# Shaping a minibinder for an HD domain-containing protein

A glycine in one helix of the target, having no side chain, lets a binder come right up against the backbone. The target is an HD domain-containing protein from Gammaproteobacteria, and its partner here is a 63-residue minibinder.

Target sequence: DQYRHLAEDPLCIELALWAHDVIYDPRASDNEARSADWFAQQFADSILTNSQRARVHELILATIHPHPHTDPDMALLQDIDLSILGADAELYDRYEGWIRQEYKFVPEAGFRKGRSTVLRSFLDQDVIYHTAELRERLEMLARDNLSRALGKLSEG

Starting binder: MSRYERLLEKALENAEYWGEELLERAMRRIEKYMPGSLEEFLEIMEGMTIEEQESYVRFLTSP

A model of the two together, with the target as the first chain:
């Protein structure tokens, strides 16, 4: 999509993102591993090289344990995975509403405290985005969105 | 035994099914960003099924 030109291996990045989106279940504890397994099953007989398949598998798994990476495609994938945080305010606020619906089984006080904890963990980081281009585009929007959402969570 | 200790003991028992390390990460994050909220967190957990507890702890430790 719009970030393809930043990647050293854009095909593998797009496949990893697609696999990640297909398998997501908010109640599951192993979404990233399930996405990697699903990808391996879907593309076992494809024209992709063994190196390309291994790379996609590696990129899918990188979202399990996000840390700063020196690998530019892993850093880009992790930033794209967080790109919703830097959406325009209307989309972000709808995203927060969708999260509340996904976790409707959580009592309101638990949801407010839990979501606030997550949002503060992002704001506590020196930078949310570790690639220069996504940081330039998204960092300030994301911090605005997270701060606004924290304010709404404290109102009840 | 305190109410906190009873709630923690139950949470650790249930975490045998979905992961004590995940519970510990969630609790550290709560104490760091919402100090004083651990007893309430454990009380909320007690009202959930095992599957819901795992999902809630994942919610607290993932973006």
């Amino acid at each position: 999509d719009q970030y393809r030109h930043l990647a050293e291996d854009p095909l593998c990045i797009e496949l990893a993102l697609w696999a990640h989106d297909v398998i997501y279940d908010p109640r599951a504890s192993d979404n990233e591993a399930r996405s990697a397994d699903w990808f391996a099953q879907q593309f076992a007989d494809s024209i992709l090289t063994n190196s390309q398949r291994a790379r996609v598998h590696e990129l899918i798994l990188a979202t399990i344990h996000p840390h700063p990476h020196t690998d530019p495609d892993m850093a880009l994938l992790q930033d794209i995975d967080l790109s919703i945080l830097g959406a325009d305010a209307e989309l972000y606020d709808r995203y927060e509403g969708w999260i509340r619906q996904e976790y409707k089984f959580v009592p309101e006080a638990g949801f407010r405290k839990g979501r606030s904890t997550v949002l503060r963990s992002f704001l506590d980081q020196d930078v949310i985005y570790h690639t220069a281009e996504l940081r330039e585009r998204l960092e300030m929007l994301a911090r605005d969105n997270l701060s606004r959402a924290l304010g709404k969570l404290s109102e009840g | 035994m305190s109410r906190y200790e009873r709630l923690l003991e139950k949470a650790l028992e249930n975490a045998e099914y979905w992961g004590e390390e995940l519970l510990e990460r969630a609790m550290r994050r709560i104490e760091k960003y919402m100090p004083g909220s651990l007893e309430e967190f454990l009380e909320i957990m007690e009202g959930m099924t095992i599957e819901e507890q795992e999902s809630y702890v994942r919610f607290l430790t993932s973006p």

All structures and effects on binding here are computed, not measured, and reflect how a structure prediction model judges the interface. Each round makes substitutions in the reference, the best binder so far, and compares the result with it.

## Lysine in place of Glu54, glutamine in place of Arg58

Problem: In binder helix 4, Glu54 hydrogen-bonds to target Ser29, and Arg58 rests against the same serine. What follows from changing both?

Solution: Predicted binding is about the same, and the reference stays. The variant cannot be placed reliably, so contacts offer no explanation.

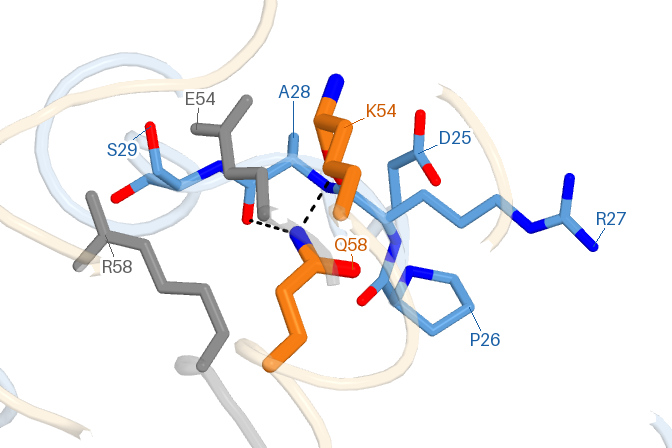
Lysine in place of Glu54 and glutamine in place of Arg58 near target Asp25 through Ser29, with old side chains gray, new ones orange and target residues blue. In every panel, a dashed line is a polar contact in that particular model; the discussion ignores those that don't recur across predictions.

## Valine in place of Glu52

Problem: Glu52, in helix 4, leans on target Phe105. Does that ring prefer a hydrophobic neighbor?

Solution: Predicted affinity holds level, so Glu52 stays. Valine still meets target Phe105, but the binder shifts, gaining contacts at target Leu85, Tyr95 and Val106 and losing some at Lys113 and Arg120. These changes may cancel.

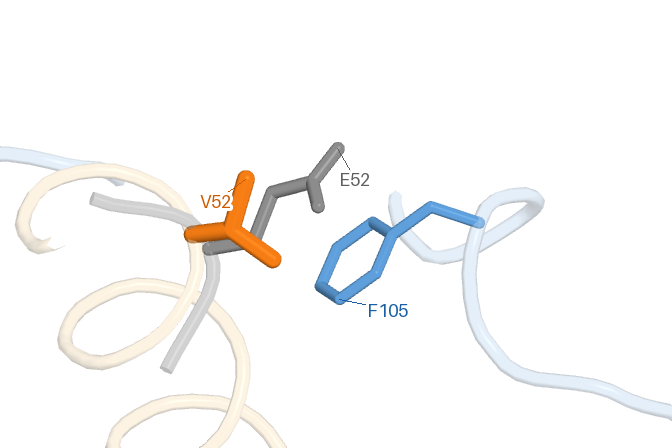
Valine in place of Glu52, beside target Phe105.

## Leucine in place of both Glu52 and Phe59

Problem: In helix 4, Glu52 touches target Phe105, while Phe59 nestles among target Tyr103, Phe111, Gly114 and Arg115. How do two leucines compare?

Solution: The pair is predicted to weaken binding and is dropped. No reliable pose emerges. Since position 52 tolerates valine, losing the aromatic ring is the likelier cause, though neither substitution is tested alone.

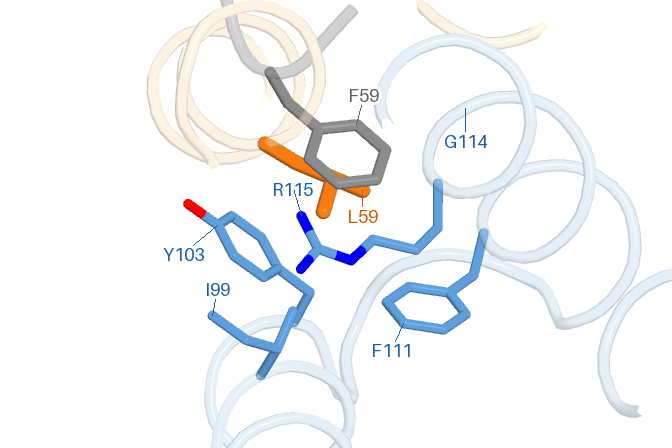
Leucine in place of Phe59, among target Tyr103, Phe111, Gly114 and Arg115.

## Serine in place of Glu51

Problem: Glu51, in helix 4, only grazes target Arg27. What does a short, neutral side chain do here?

Solution: The predicted effect is neutral, and the reference stands. Serine finds no lasting partner, and there is probably little to lose.

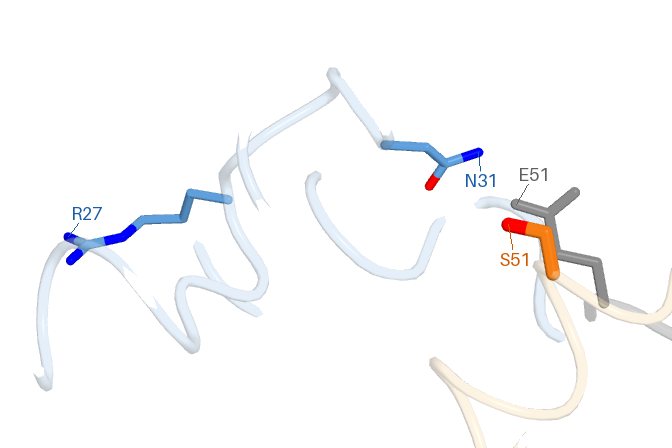
Serine in place of Glu51, near target Arg27 and Asn31.

## Glutamate in place of Met34

Problem: Met34, in the loop after helix 2, lies against target Lys113. How does a negative charge fare here?

Solution: This design is predicted to bind more tightly and becomes the reference. Glu34 still touches target Lys113 and adds a salt bridge to Arg120, while binder Pro63 gains a backbone hydrogen bond to target Tyr95. An acid plausibly suits this basic patch.

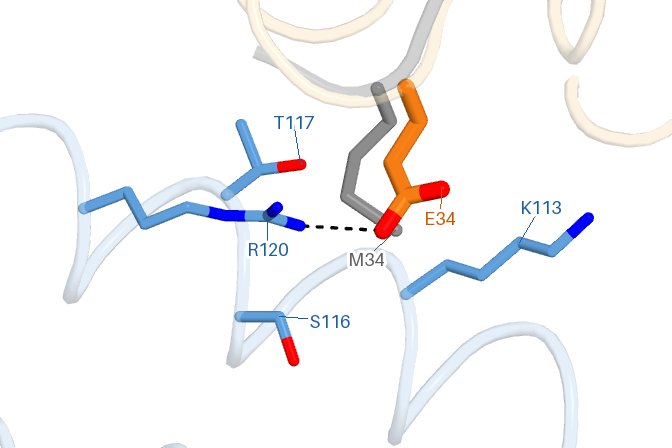
Glutamate in place of Met34, near target Lys113 and Arg120.

## Arginine in place of Glu13, aspartate in place of Ser37

Problem: Glu13, in helix 1, has no regular target partner, while Ser37, in helix 3, hydrogen-bonds to target Lys113. What do the new charges do?

Solution: Predicted affinity falls, and neither is kept. Arg13 stays unengaged, and Asp37 forms a salt bridge with target Lys113. However, binder Glu34 loses touch with that lysine, and binder Tyr56 loses its hydrogen bond to the target's Gly110 backbone. The bridge may cost more than it brings, though Arg13 could also contribute.

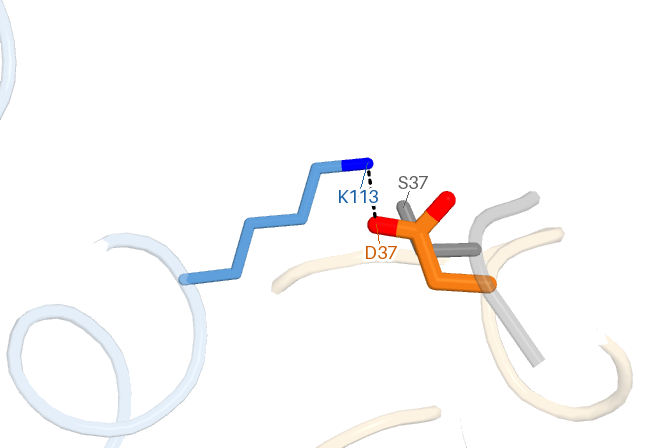
Aspartate in place of Ser37, beside target Lys113.

## Tryptophan in place of Tyr33

Problem: Tyr33, in helix 2, lies along target Thr117, Arg120, Ser121 and Asp124, with a hydrogen bond to Asp124 and a backbone one to Arg120. How does a larger ring fare?

Solution: The predicted effect is strongly negative, so tyrosine stays. The variant's placement is uncertain, but tryptophan lacks the hydroxyl and may be too bulky against this helix.

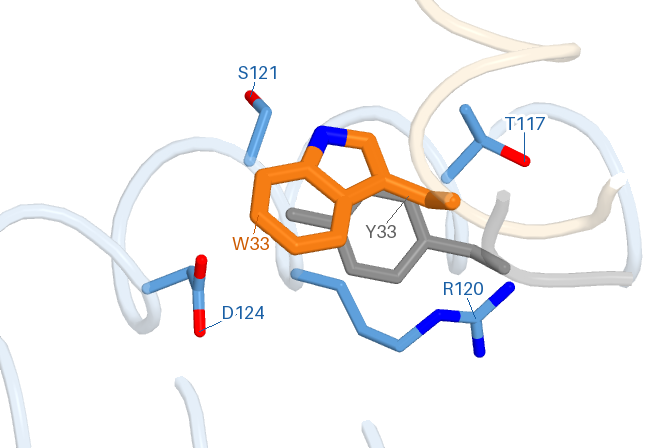
Tryptophan in place of Tyr33, by target Thr117, Arg120, Ser121 and Asp124.

## Arginine in place of Glu40

Problem: Glu40, in helix 3, rests against target Lys113 in a salt bridge. What does reversing its charge do?

Solution: The reversal is predicted to weaken binding greatly and is discarded. There is no dependable pose, but attraction to the lysine presumably turns into repulsion.

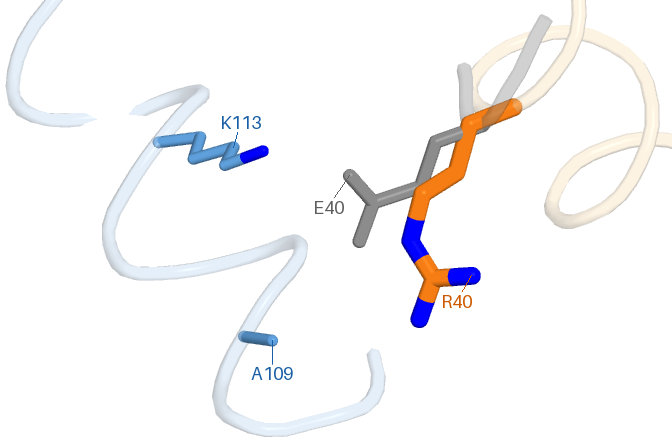
Arginine in place of Glu40, near target Ala109 and Lys113.

## Isoleucine in place of Phe59

Problem: Phe59 now sits among target Ile99, Tyr103, Phe111, Gly114 and Arg115. How does a branched hydrophobic residue compare?

Solution: Predicted affinity falls steeply, and phenylalanine remains. As with leucine, the binder cannot be placed with confidence. A flat ring probably fills the space over the glycine better than either smaller side chain.

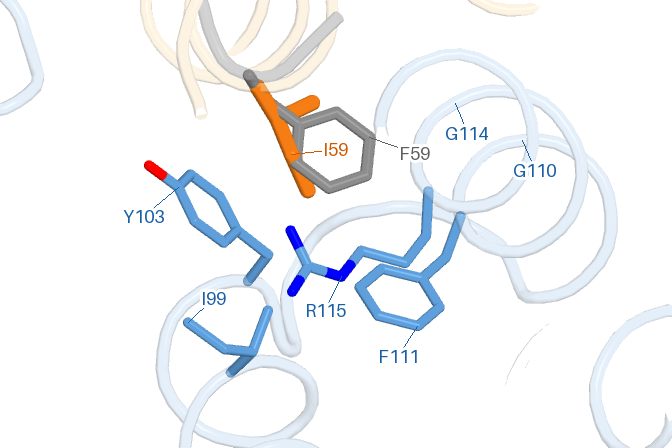
Isoleucine in place of Phe59, among target Ile99, Tyr103, Phe111 and Gly114.

## Glutamine in place of Pro63

Problem: Pro63 ends the binder, touching target Leu82 and Phe122 and making a backbone hydrogen bond to Tyr95. What does a flexible, polar ending do?

Solution: It is predicted to strengthen binding and joins the reference. Of those partners, Gln63 keeps only target Phe122, so the contacts do not explain the gain.

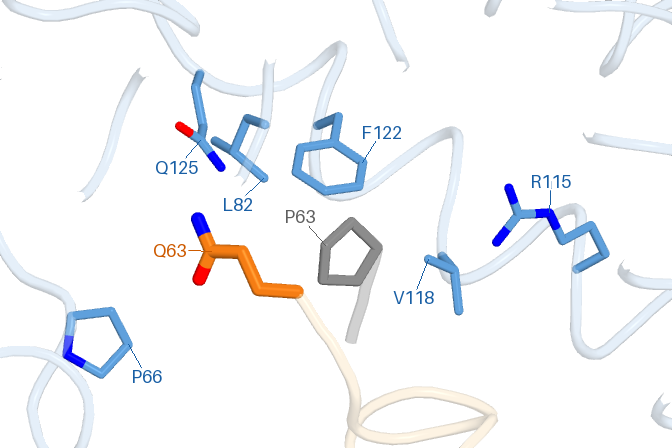
Glutamine in place of Pro63, near target Pro66, Leu82 and Phe122.

## Arginine in place of Glu40, asparagine in place of Arg58

Problem: Glu40 pairs with target Lys113, and Arg58 now just brushes target Ser29. What happens when both change?

Solution: The variant is predicted to bind far more weakly and is set aside. Its pose is unresolved. Arg40 alone has a similar effect, so it probably suffices to explain this one.

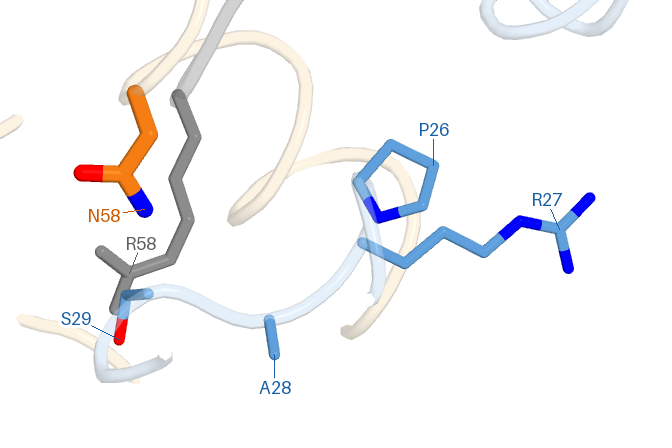
Asparagine in place of Arg58, near target Pro26 through Ser29.

## Isoleucine in place of Phe41, arginine in place of Ser55

Problem: Phe41, in helix 3, makes no consistent target contact, and Ser55, in helix 4, touches target Phe105. What comes of shrinking one and lengthening the other?

Solution: Predicted affinity rises sharply, and both are carried forward. Ile41 meets target Lys113. Arg55 lies against target Arg27 and Phe105, forms a salt bridge with Glu102 and hydrogen-bonds to its backbone. Binder Arg29, Lys32 and Ser37 also gain contacts with target Ser121, Asp124 and Lys113, respectively. Arginine's reach and charge seem apt, but the credit cannot be divided.

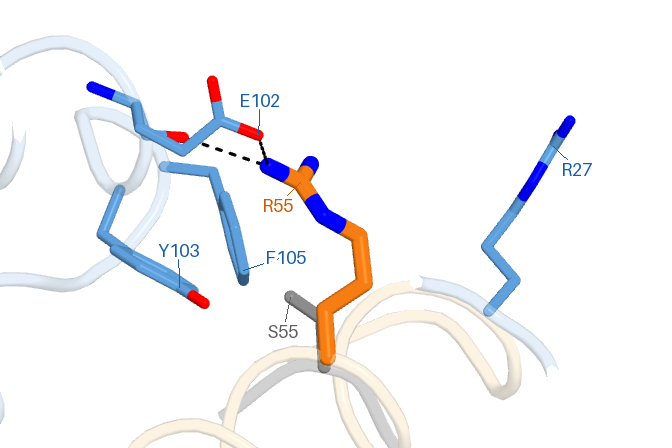
Arginine in place of Ser55, among target Arg27, Glu102 and Phe105.

## Lysine in place of Arg29

Problem: Binder Arg29, in helix 2, touches target Thr117 and hydrogen-bonds to Ser121. Does the choice of basic residue matter?

Solution: Predicted binding hardly moves, and arginine stays. Lysine keeps both interactions, which likely explains the tie, although binder Glu51 no longer rests against target Arg27.

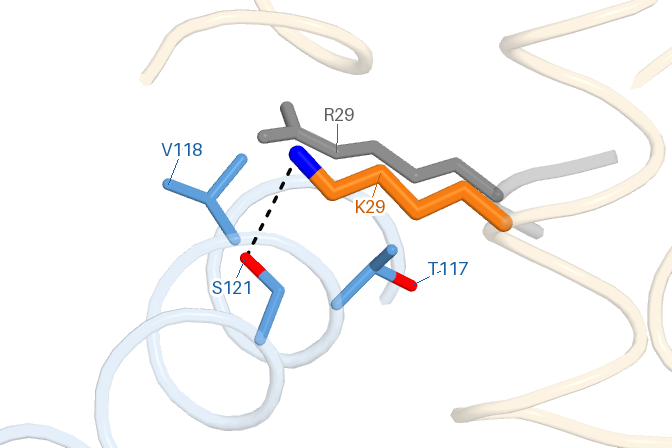
Lysine in place of Arg29, beside target Thr117 and Ser121.

## Proline in place of Gln63

Problem: Gln63 now touches target Pro66 and Phe122. How does the original proline fare in this altered binder?

Solution: The predicted effect is negative, so glutamine stays. Proline meets target Leu82 and Phe122 and makes backbone hydrogen bonds to Tyr95 and Arg115. Binder Phe59 gains target Ile99, while binder Arg29 loses its bond to target Ser121. Again, contacts give no clear reason for the preference.

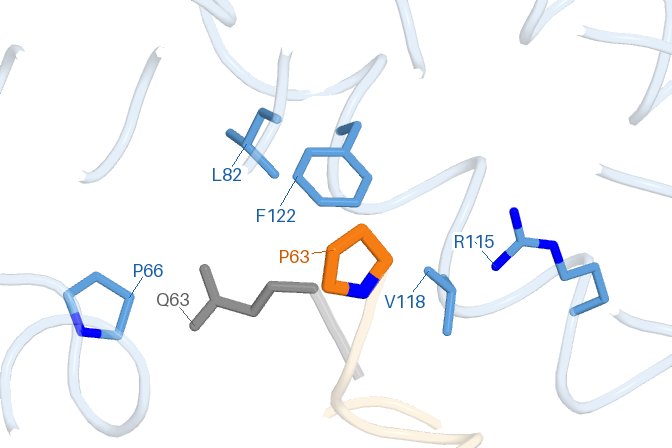
Proline in place of Gln63, near target Leu82, Arg115 and Phe122.

## Aspartate in place of Asn14

Problem: Asn14, in helix 1, has no persistent target contact. Does an added charge register?

Solution: Predicted affinity is essentially unchanged, and the reference holds. Aspartate also finds no partner, probably lying too far away.

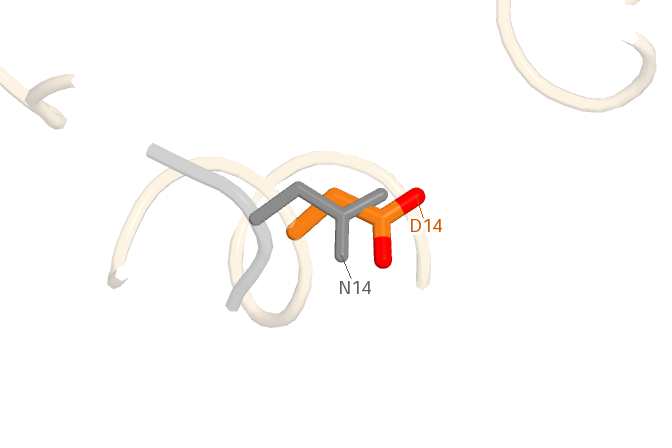
Aspartate in place of Asn14, with no target residue near enough to draw.

## Isoleucine in place of Leu60

Problem: Leu60, in helix 4, rests on target Gly114. What does moving its branch point do?

Solution: The design is predicted to bind about equally well, and leucine stays. Isoleucine skims target Gly114, Thr117 and Val118. Binder Glu40 loses its bridge to target Lys113, and binder Arg58 its bond to the target's Ala28 backbone. Similar hydrophobic bulk may be enough here.

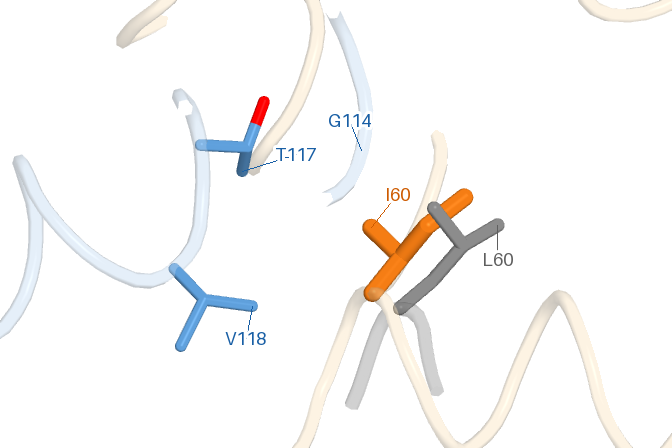
Isoleucine in place of Leu60, by target Gly114, Thr117 and Val118.

## Tyrosine in place of Glu51

Problem: Glu51 now lies against target Arg27 in a salt bridge. How does a polar ring compare?

Solution: No appreciable change in binding is predicted, so glutamate remains. Tyrosine touches and hydrogen-bonds to target Arg27, perhaps standing in for the bridge, while binder Arg58 loses its bond to the target's Ala28 backbone.

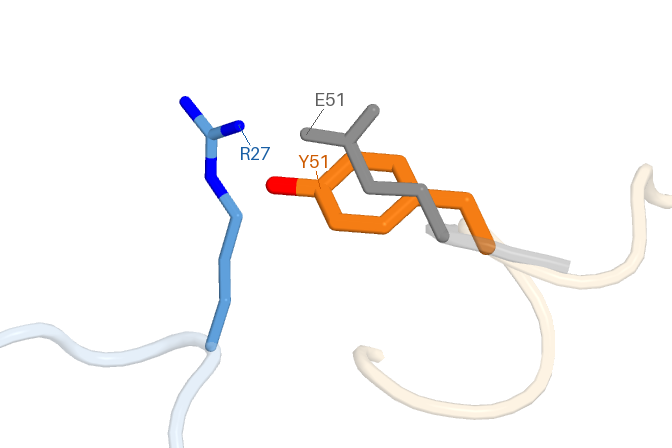
Tyrosine in place of Glu51, beside target Arg27.

## What this target wants

The best design carries Glu34, Ile41, Arg55 and Gln63, and is predicted to bind far more tightly than the start.

Final binder: MSRYERLLEKALENAEYWGEELLERAMRRIEKYEPGSLEEILEIMEGMTIEEQERYVRFLTSQ

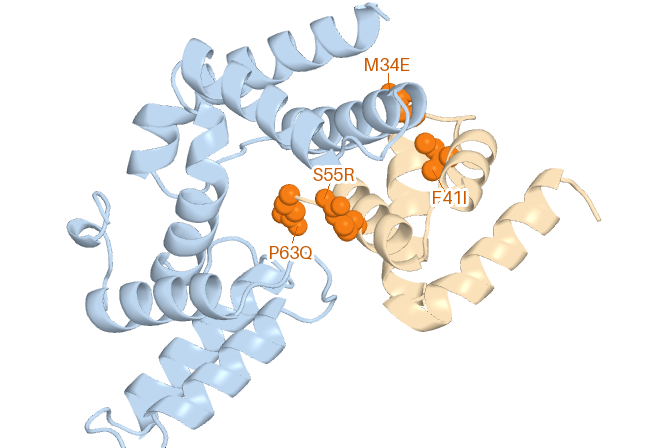
The final complex, with the target pale blue, the binder pale orange and side chains that differ from the start as orange spheres.

The predictions favor two aromatic anchors on the binder: phenylalanine at 59, over target Gly114, and tyrosine at 33, bonded to target Asp124. Around them they favor complementary charges, with glutamates at 34 and 40 facing target Arg120 and Lys113. Arginine at 55, reaching target Glu102, is favored together with isoleucine at 41, and glutamine is preferred to proline at 63.

Binder positions 14, 29, 51, 52 and 60 tolerate the single substitutions tried, without predicted gain. The predictions argue against an aliphatic residue at 59, tryptophan at 33, arginine at 40, and Asp37 combined with Arg13. They also caution that an extra salt bridge or hydrogen bond does not guarantee tighter predicted binding.